Side-chain swaps in a minibinder against a GrpB family protein

The surface covered by this 65-residue, three-helix minibinder comprised a hydrophobic patch on a GrpB family protein, an adjoining loop, a largely charged helix and a cluster of aspartates. All structures and binding changes described here were predicted by computation, and none was observed experimentally.

Target sequence: MKFLSPDKYQQHCNARFDYYLIQVGRLLPTARVEHVGSSSIPGTISKGDLDILVGVEAHELEASVRVLLTLGFQEKKNTLRTRELCMLESTSEDVAFQVVAIGSEFECFLGFRDRLRAFPDLVIQYNELKKSCEGLSHDEYREKKSTFIEHVLTQALIG

Starting binder: DIRDRVARRLQREMRRRMNGGGEDAIAEVDRVVRRIVRRYEDFEDEDEDFNYLRRIVTRYFLFSR

Co-folded model of the target and the binder:
Amino acid sequence: MKFLSPDKYQQHCNARFDYYLIQVGRLLPTARVEHVGSSSIPGTISKGDLDILVGVEAHELEASVRVLLTLGFQEKKNTLRTRELCMLESTSEDVAFQVVAIGSEFECFLGFRDRLRAFPDLVIQYNELKKSCEGLSHDEYREKKSTFIEHVLTQALIG
Amino acid sequence: DIRDRVARRLQREMRRRMNGGGEDAIAEVDRVVRRIVRRYEDFEDEDEDFNYLRRIVTRYFLFSR
């Protein structure tokens, strides 16, 4: 794994998010569109990928996915897919849609983002984890990351 | 930590199962995790250990980028 400093990638990711915010808003005007993942968290090192959460009502999820495919995205293979979750990836750039049912357990992308935005010490810890994974495989990074994310999401707020 | 070692084994097993096809992944995750928790005597609280391992496997797949 190799990670970029935020000044190398976040301005570009912000610009691409603004583009997709407009495109998705035109196609799905009631959808909740949120910048999530490392590129949405100031100070975070990253591979430079962009993650976008698209929150819809559960009964609208399948139709919403079909609409988003028209933006040059495809369903990600070999991962979780449920009636409340569909992960899409762009065929042309390093951008993903996390299409989730509003109110489902899959809104956890928002919780993770919000905690790291609120607690700079967690960003420091996340960056240290990422640096410790340089030279490791992507799967090894995913394993360590999953433990950190679970810790962040279950940590009681103190004070 | 025993839970972390079990979590890594689960993540690898679920990765292999999902490479075999896109089926109802949540039901499969729940089934596999519950079987593992019942198999390991070191887990004292079946429901709490189930929920933890399920979340760890889910996080692995959701935050895959």

The end of the binder's third helix and its short tail lay across the target's hydrophobic patch and reached the aspartates, while its first helix met the charged helix. Each mutant was made from, and compared with, the current lead, initially the starting binder.

1. Lysine in place of Arg59, glutamate in place of Phe63 and glutamine in place of Arg65 were together predicted to be detrimental to binding. The binder shifted, losing salt bridges from position 59 to the target's Glu150 and from position 65 to its Asp49, Asp51 and Asp94. Glu63 brought charge against the target's Phe109 and Ile149, probably a further cost.

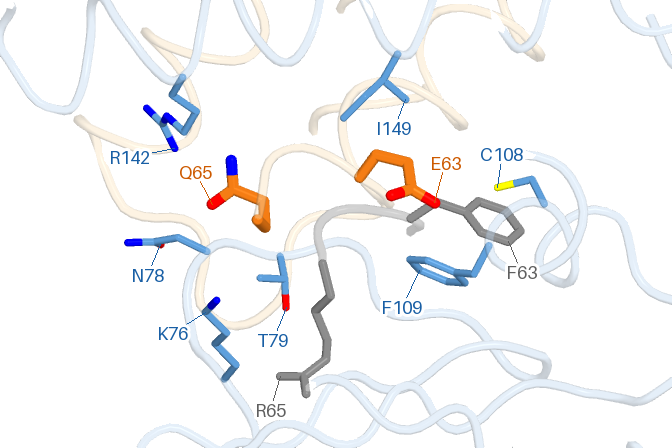
Swaps to Gln65 and Glu63 near the target's Thr79, Phe109 and Ile149, with old side chains gray, new ones orange and target residues blue. Throughout, dashed lines are the polar contacts of just the one model drawn; some don't hold up in repeat predictions, and the text doesn't count them.

2. With lysine in place of Gln11, tyrosine in place of Phe50 and proline in place of Leu62, the target was expected to be bound far worse. No reliable complex emerged. Leu62 had rested on the target's Leu85, Met87, Phe106 and Phe109, and proline could both remove that packing and distort the helix, although its effect was not isolated.

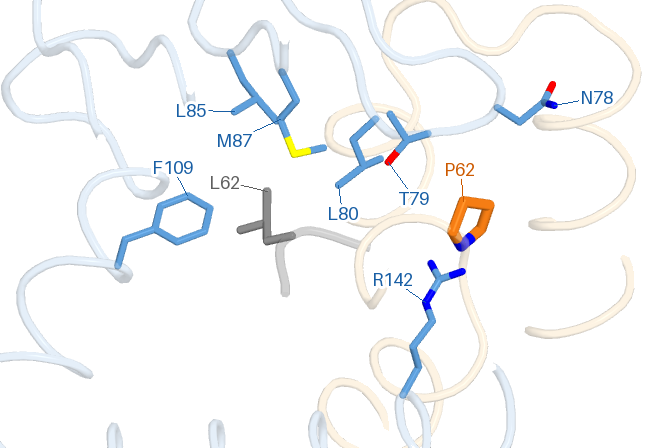
Proline in place of Leu62, near the target's Leu85, Met87 and Phe109.

3. The mutant with asparagine in place of Arg15, glutamate in place of Phe61 and isoleucine in place of Leu62 was predicted to be far less able to bind. Its placement was uncertain. Possible causes included losing Arg15's salt bridge to the target's Asp139, putting charge where Phe61 had met its Thr79 and Leu80, and the poorer helical fit of β-branched isoleucine.

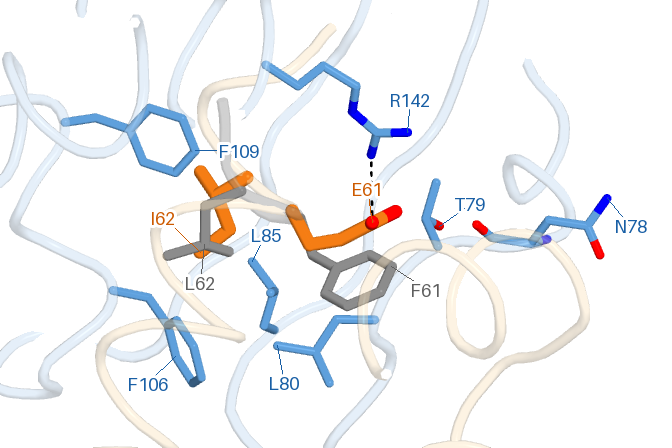
Swaps to Ile62 and Glu61, near the target's Thr79, Leu80 and Leu85.

4. Introducing histidine in place of Arg15, serine in place of Tyr60 and threonine in place of Ser64 lowered predicted binding. His15 lacked the salt bridge to the target's Asp139, and Thr64 the hydrogen bond to its Lys76. Tyrosine had lain against the target's Arg142 and Glu143, whereas the small serine only grazed its Ser146.

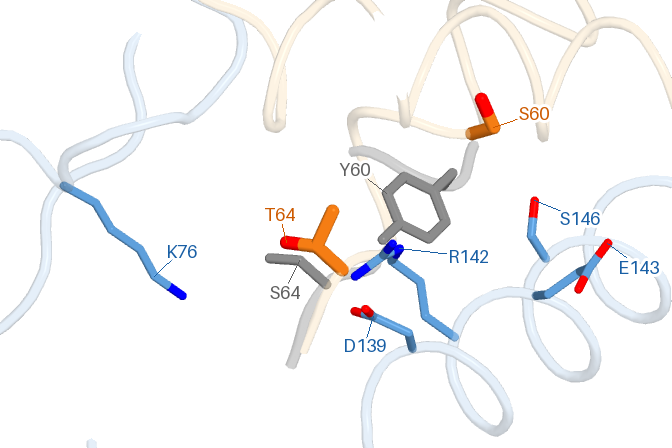
Swaps to Thr64 and Ser60, near the target's Lys76, Arg142 and Ser146.

5. Lysine in place of Arg15, aspartate in place of Tyr60 and methionine in place of Leu62 were judged computationally to be about neutral for binding. Each offered a plausible substitute for the old interaction. Lys15 still paired with the target's Asp139, Asp60 formed a salt bridge with its Arg142, and flexible Met62 settled on its Phe106, Cys108 and Phe109. The lead was retained.

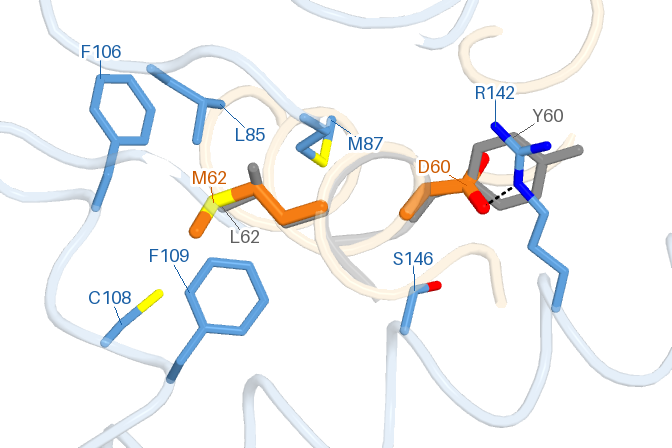
Swaps to Met62 and Asp60, near the target's Phe106, Phe109 and Arg142.

6. With glutamate in place of Arg15, the target was predicted to be bound worse. The first-helix residue gained a salt bridge to the target's Arg142 but now faced its former partner, Asp139, with like charge. That repulsion, with hydrogen bonds lost by the binder's Gln11 and Arg65, probably outweighed the gain.

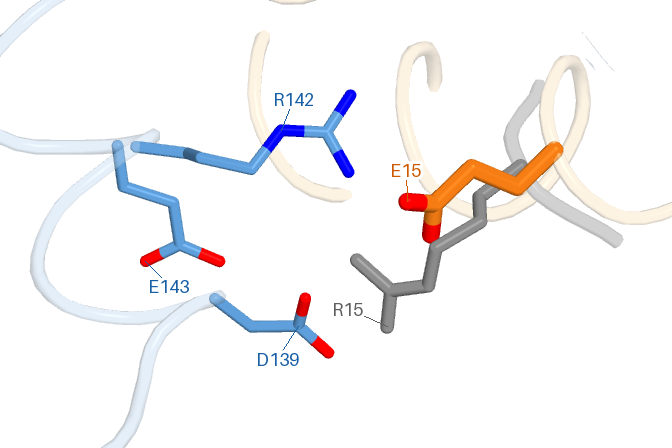
Glutamate in place of Arg15, near the target's Asp139 and Arg142.

7. Proline in place of Arg65 was expected to leave the binder far less able to bind. The complex could not be modelled with confidence. This terminal arginine had paired with the target's Asp49, Asp51 and Asp94, and proline had neither the reach nor the charge to replace it.

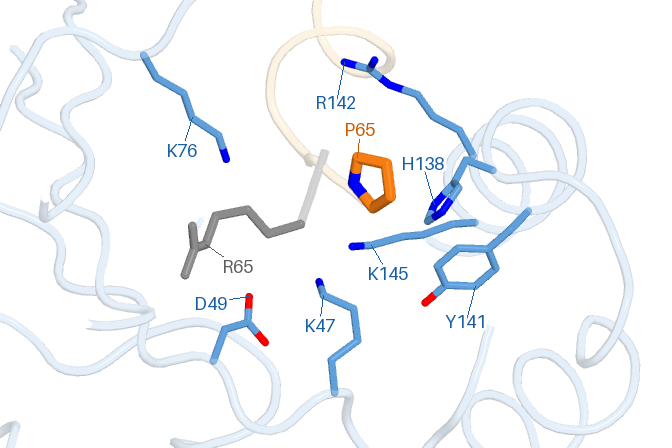
Proline in place of Arg65, near the target's Asp49, Lys76 and Lys145.

8. Introducing lysine in place of Gln11, valine in place of Ala25 and proline in place of Leu62 sharply lowered predicted binding. Again no dependable pose was found. Proline in the hydrophobic patch was the likelier cause, but both mutants carrying it also replaced Gln11, which had hydrogen-bonded to the target's Ser146.

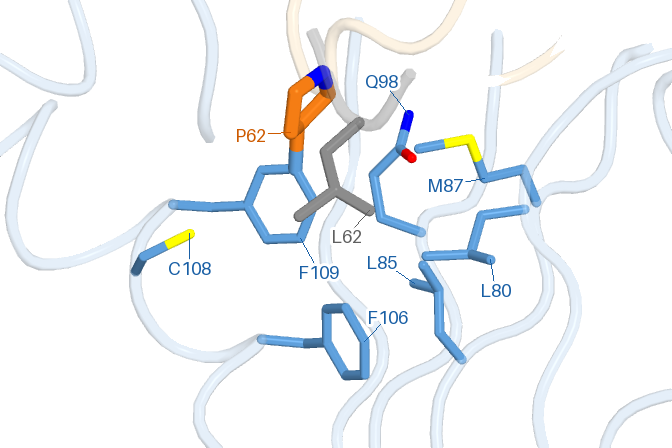
Proline in place of Leu62, near the target's Leu85, Phe106 and Phe109.

9. Glutamate in place of both Asp4 and Arg8, with glycine in place of Tyr60, was predicted to be highly detrimental to binding. Position 4 had contributed little contact, but Glu8 lost arginine's hydrogen bonds to the target's Thr147 and Glu143 backbone. Gly60 left almost nothing against the target's Arg142 and may also have loosened the third helix.

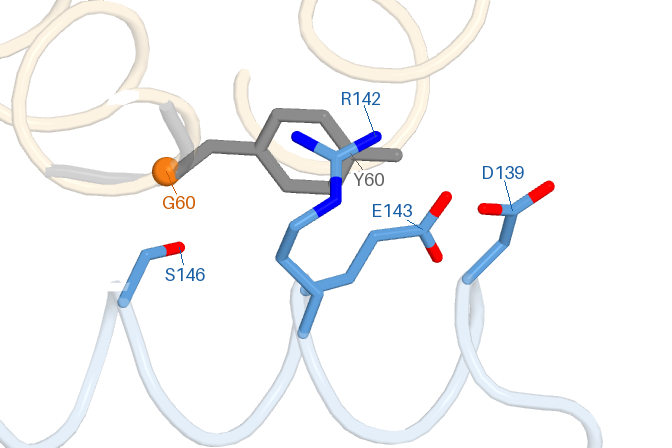
Glycine in place of Tyr60, near the target's Arg142, Glu143 and Ser146.

10. With glutamine in place of Arg59, the target was expected to be bound better, and this mutant became the current lead. The third-helix residue exchanged a salt bridge with the target's Glu150 for packing against it and a hydrogen bond to its backbone. The binder's Arg55 also reached the target's Thr154. A closer local fit may have compensated for the lost charge.

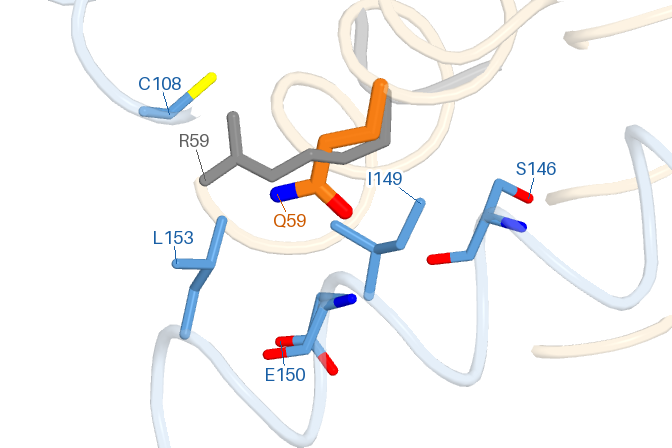
Glutamine in place of Arg59, near the target's Ile149, Glu150 and Leu153.

11. The mutant with glutamine in place of Arg65 was predicted to be far less able to bind. The backbone hydrogen bond to the target's Lys145 survived, but the salt bridges to its aspartates vanished. Made alone, this swap suggested that the acidic cluster needed positive charge, for which a long polar side chain was no substitute.

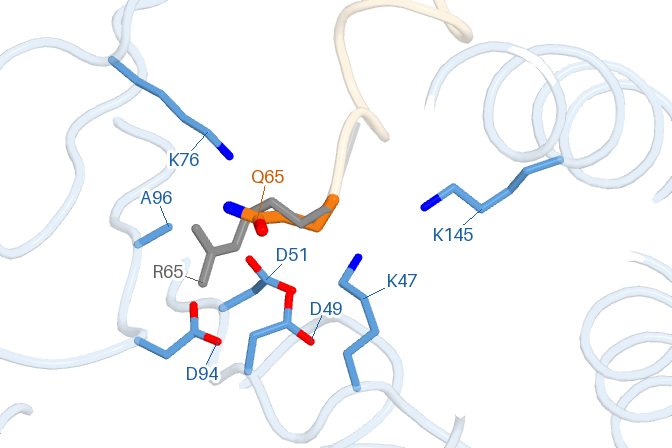
Glutamine in place of Arg65, near the target's Asp49, Asp51 and Asp94.

12. Introducing glutamate in place of Asp24 left predicted binding essentially intact, and the lead unchanged. This second-helix position made no lasting contact with the target before or after the swap, which also conserved its charge.

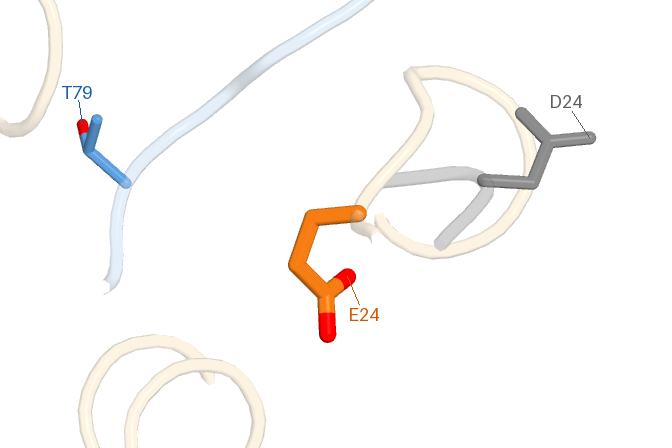
Glutamate in place of Asp24, shown with the target's Thr79.

13. Lysine in place of Tyr52, leucine in place of Phe63 and glutamine in place of Ser64 were together predicted to be roughly neutral for binding, and were not kept. Lys52 still lay against the target's Glu150. Leu63 left the target's Cys108, Phe109 and Phe112 but kept its Ile149, while Gln64 traded hydrogen bonds for contact with its Met87. New contacts from the binder's Arg17, including a salt bridge to the target's Glu105, may have offset these losses and those of the binder's Arg8.

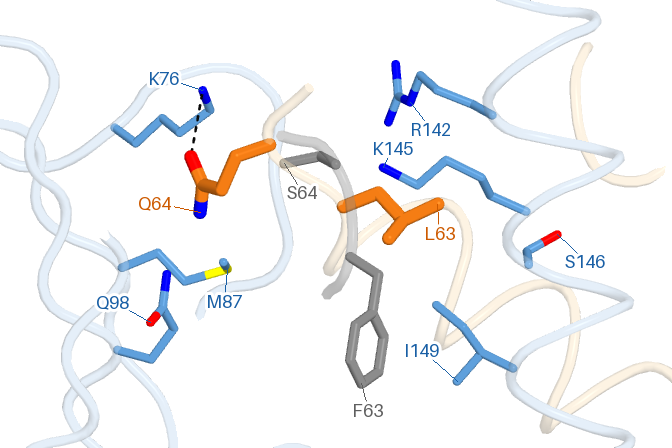
Swaps to Leu63 and Gln64, near the target's Met87, Lys145 and Ile149.

14. With lysine in place of Arg54, methionine in place of Ile56 and arginine in place of Gln59, the target was expected to be bound about as well as by the current lead, which stood. Lys54 lost the salt bridge to the target's Glu105, Met56 spread onto its Ser146 and Thr147, and Arg59 paired again with its Glu150. Gains and losses may have cancelled.

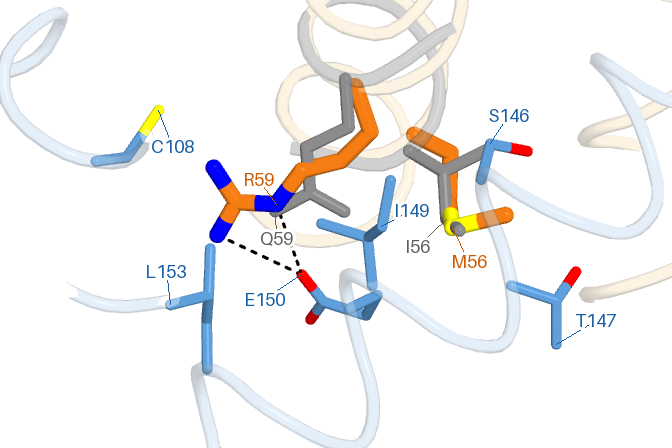
Swaps to Arg59 and Met56, near the target's Ser146, Thr147 and Glu150.

15. Phenylalanine in place of Leu62 left the binder far less able to bind in the prediction. The ring kept leucine's partners and added the target's Leu80 and Cys108, so its own contacts did not explain the result. Its bulk may have displaced other residues, since the binder's Arg8, Phe61 and Ser64 each lost contact with part of the target.

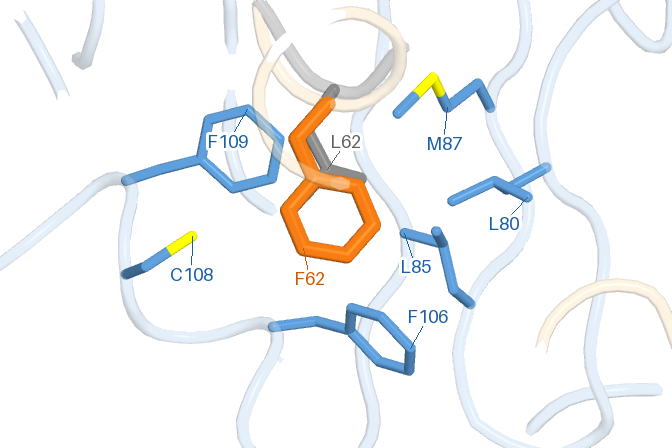
Phenylalanine in place of Leu62, near the target's Leu80, Leu85, Met87 and Phe106.

16. Introducing lysine in place of Tyr60, isoleucine in place of Phe61 and tryptophan in place of Leu62 greatly lowered predicted binding. The binder found no convincing position. Tryptophan probably crowded the hydrophobic patch, and lysine could have been repelled by the target's Arg142, but the swaps could not be separated.

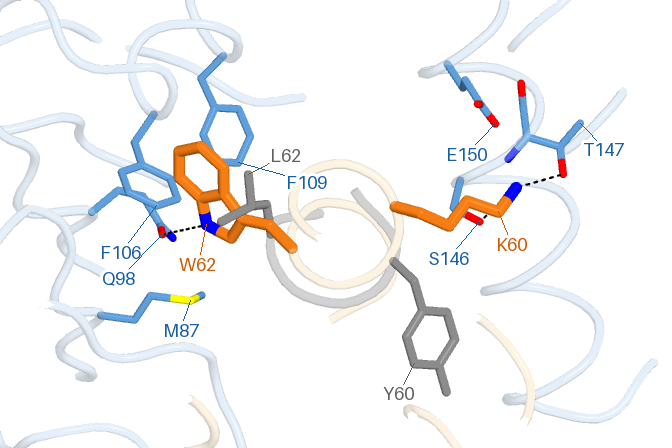
Swaps to Trp62 and Lys60, near the target's Met87, Phe109 and Ser146.

17. Serine in place of Ala25, alanine in place of Val32 and leucine in place of Val37 were predicted to be beneficial for binding, and all were carried forward. Ser25 kept alanine's contact with the target's Leu80 and added hydrogen bonds to the backbone of its Arg81. The other swaps made no persistent target contact, but replacing β-branched valines may have stabilised the second helix, so serine could not be credited alone.

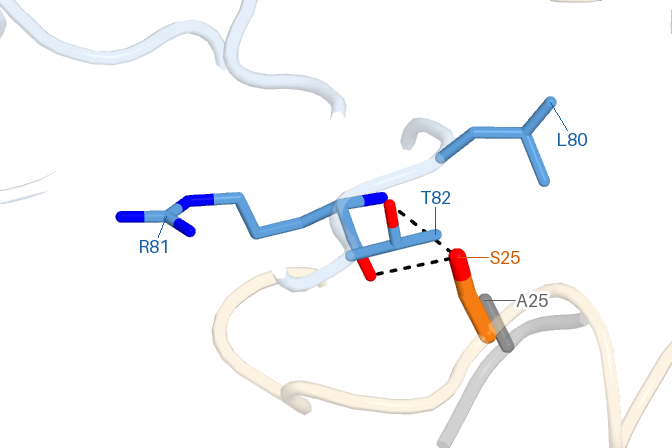
Serine in place of Ala25, near the target's Leu80, Arg81 and Thr82.

18. With leucine in place of Glu28, arginine in place of Gln59 and aspartate in place of Ser64, the target was expected to be bound better, making this mutant the lead. Leu28 met the target's Asn78, where glutamate had made no stable contact. Arg59 regained its salt bridge to the target's Glu150, and Asp64 replaced a hydrogen bond to its Lys76 with a salt bridge. The binder also shifted, gaining loop contacts through Arg17 and Asn19 while Arg8, Gln11 and Arg12 lost contacts, so the benefit may have reflected the whole rearrangement.

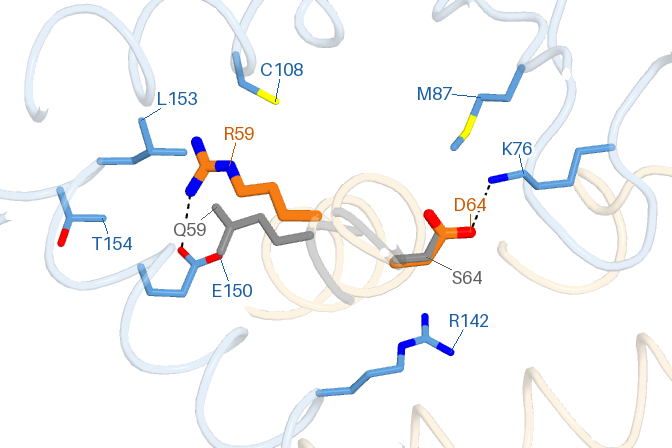
Swaps to Arg59 and Asp64, near the target's Lys76, Glu150 and Leu153.

This last mutant was the best overall, with a confidently modelled interface and far better predicted binding than the starting binder, from which it differed by Ser25, Leu28, Ala32, Leu37 and Asp64.

Final binder: DIRDRVARRLQREMRRRMNGGGEDSIALVDRAVRRILRRYEDFEDEDEDFNYLRRIVTRYFLFDR

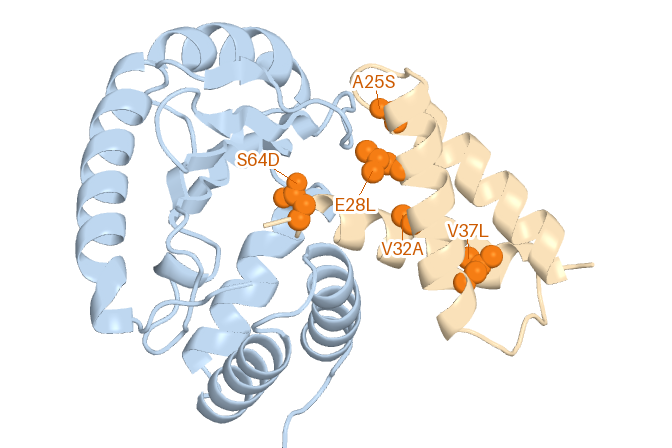
The final complex, with the target pale blue, the binder pale orange and side chains differing from the start as orange spheres.

The predictions most clearly favored arginine at binder position 65, facing the target's aspartates, and leucine at 62, on its hydrophobic patch. Methionine at 62 was tolerated alongside other swaps. Phe61 and Phe63 extended the hydrophobic packing, although leucine at 63 appeared acceptable. Position 60 seemed to need a partner for the target's Arg142, either tyrosine or aspartate, while 59 accommodated glutamine or arginine.

At the edges, the favored design placed Asp64 against the target's Lys76, and Ser25 and Leu28 against its Asn78. It also presented positive charge to the target's Asp139, initially from Arg15 and finally from Arg35. The predictions argued against removing the charge at 65, an aromatic ring at 62 and, in the starting pose, an acid at 15. On the weaker evidence of combined swaps, they also disfavored proline or isoleucine at 62, acids at 61 or 63, and glycine, serine or lysine at 60.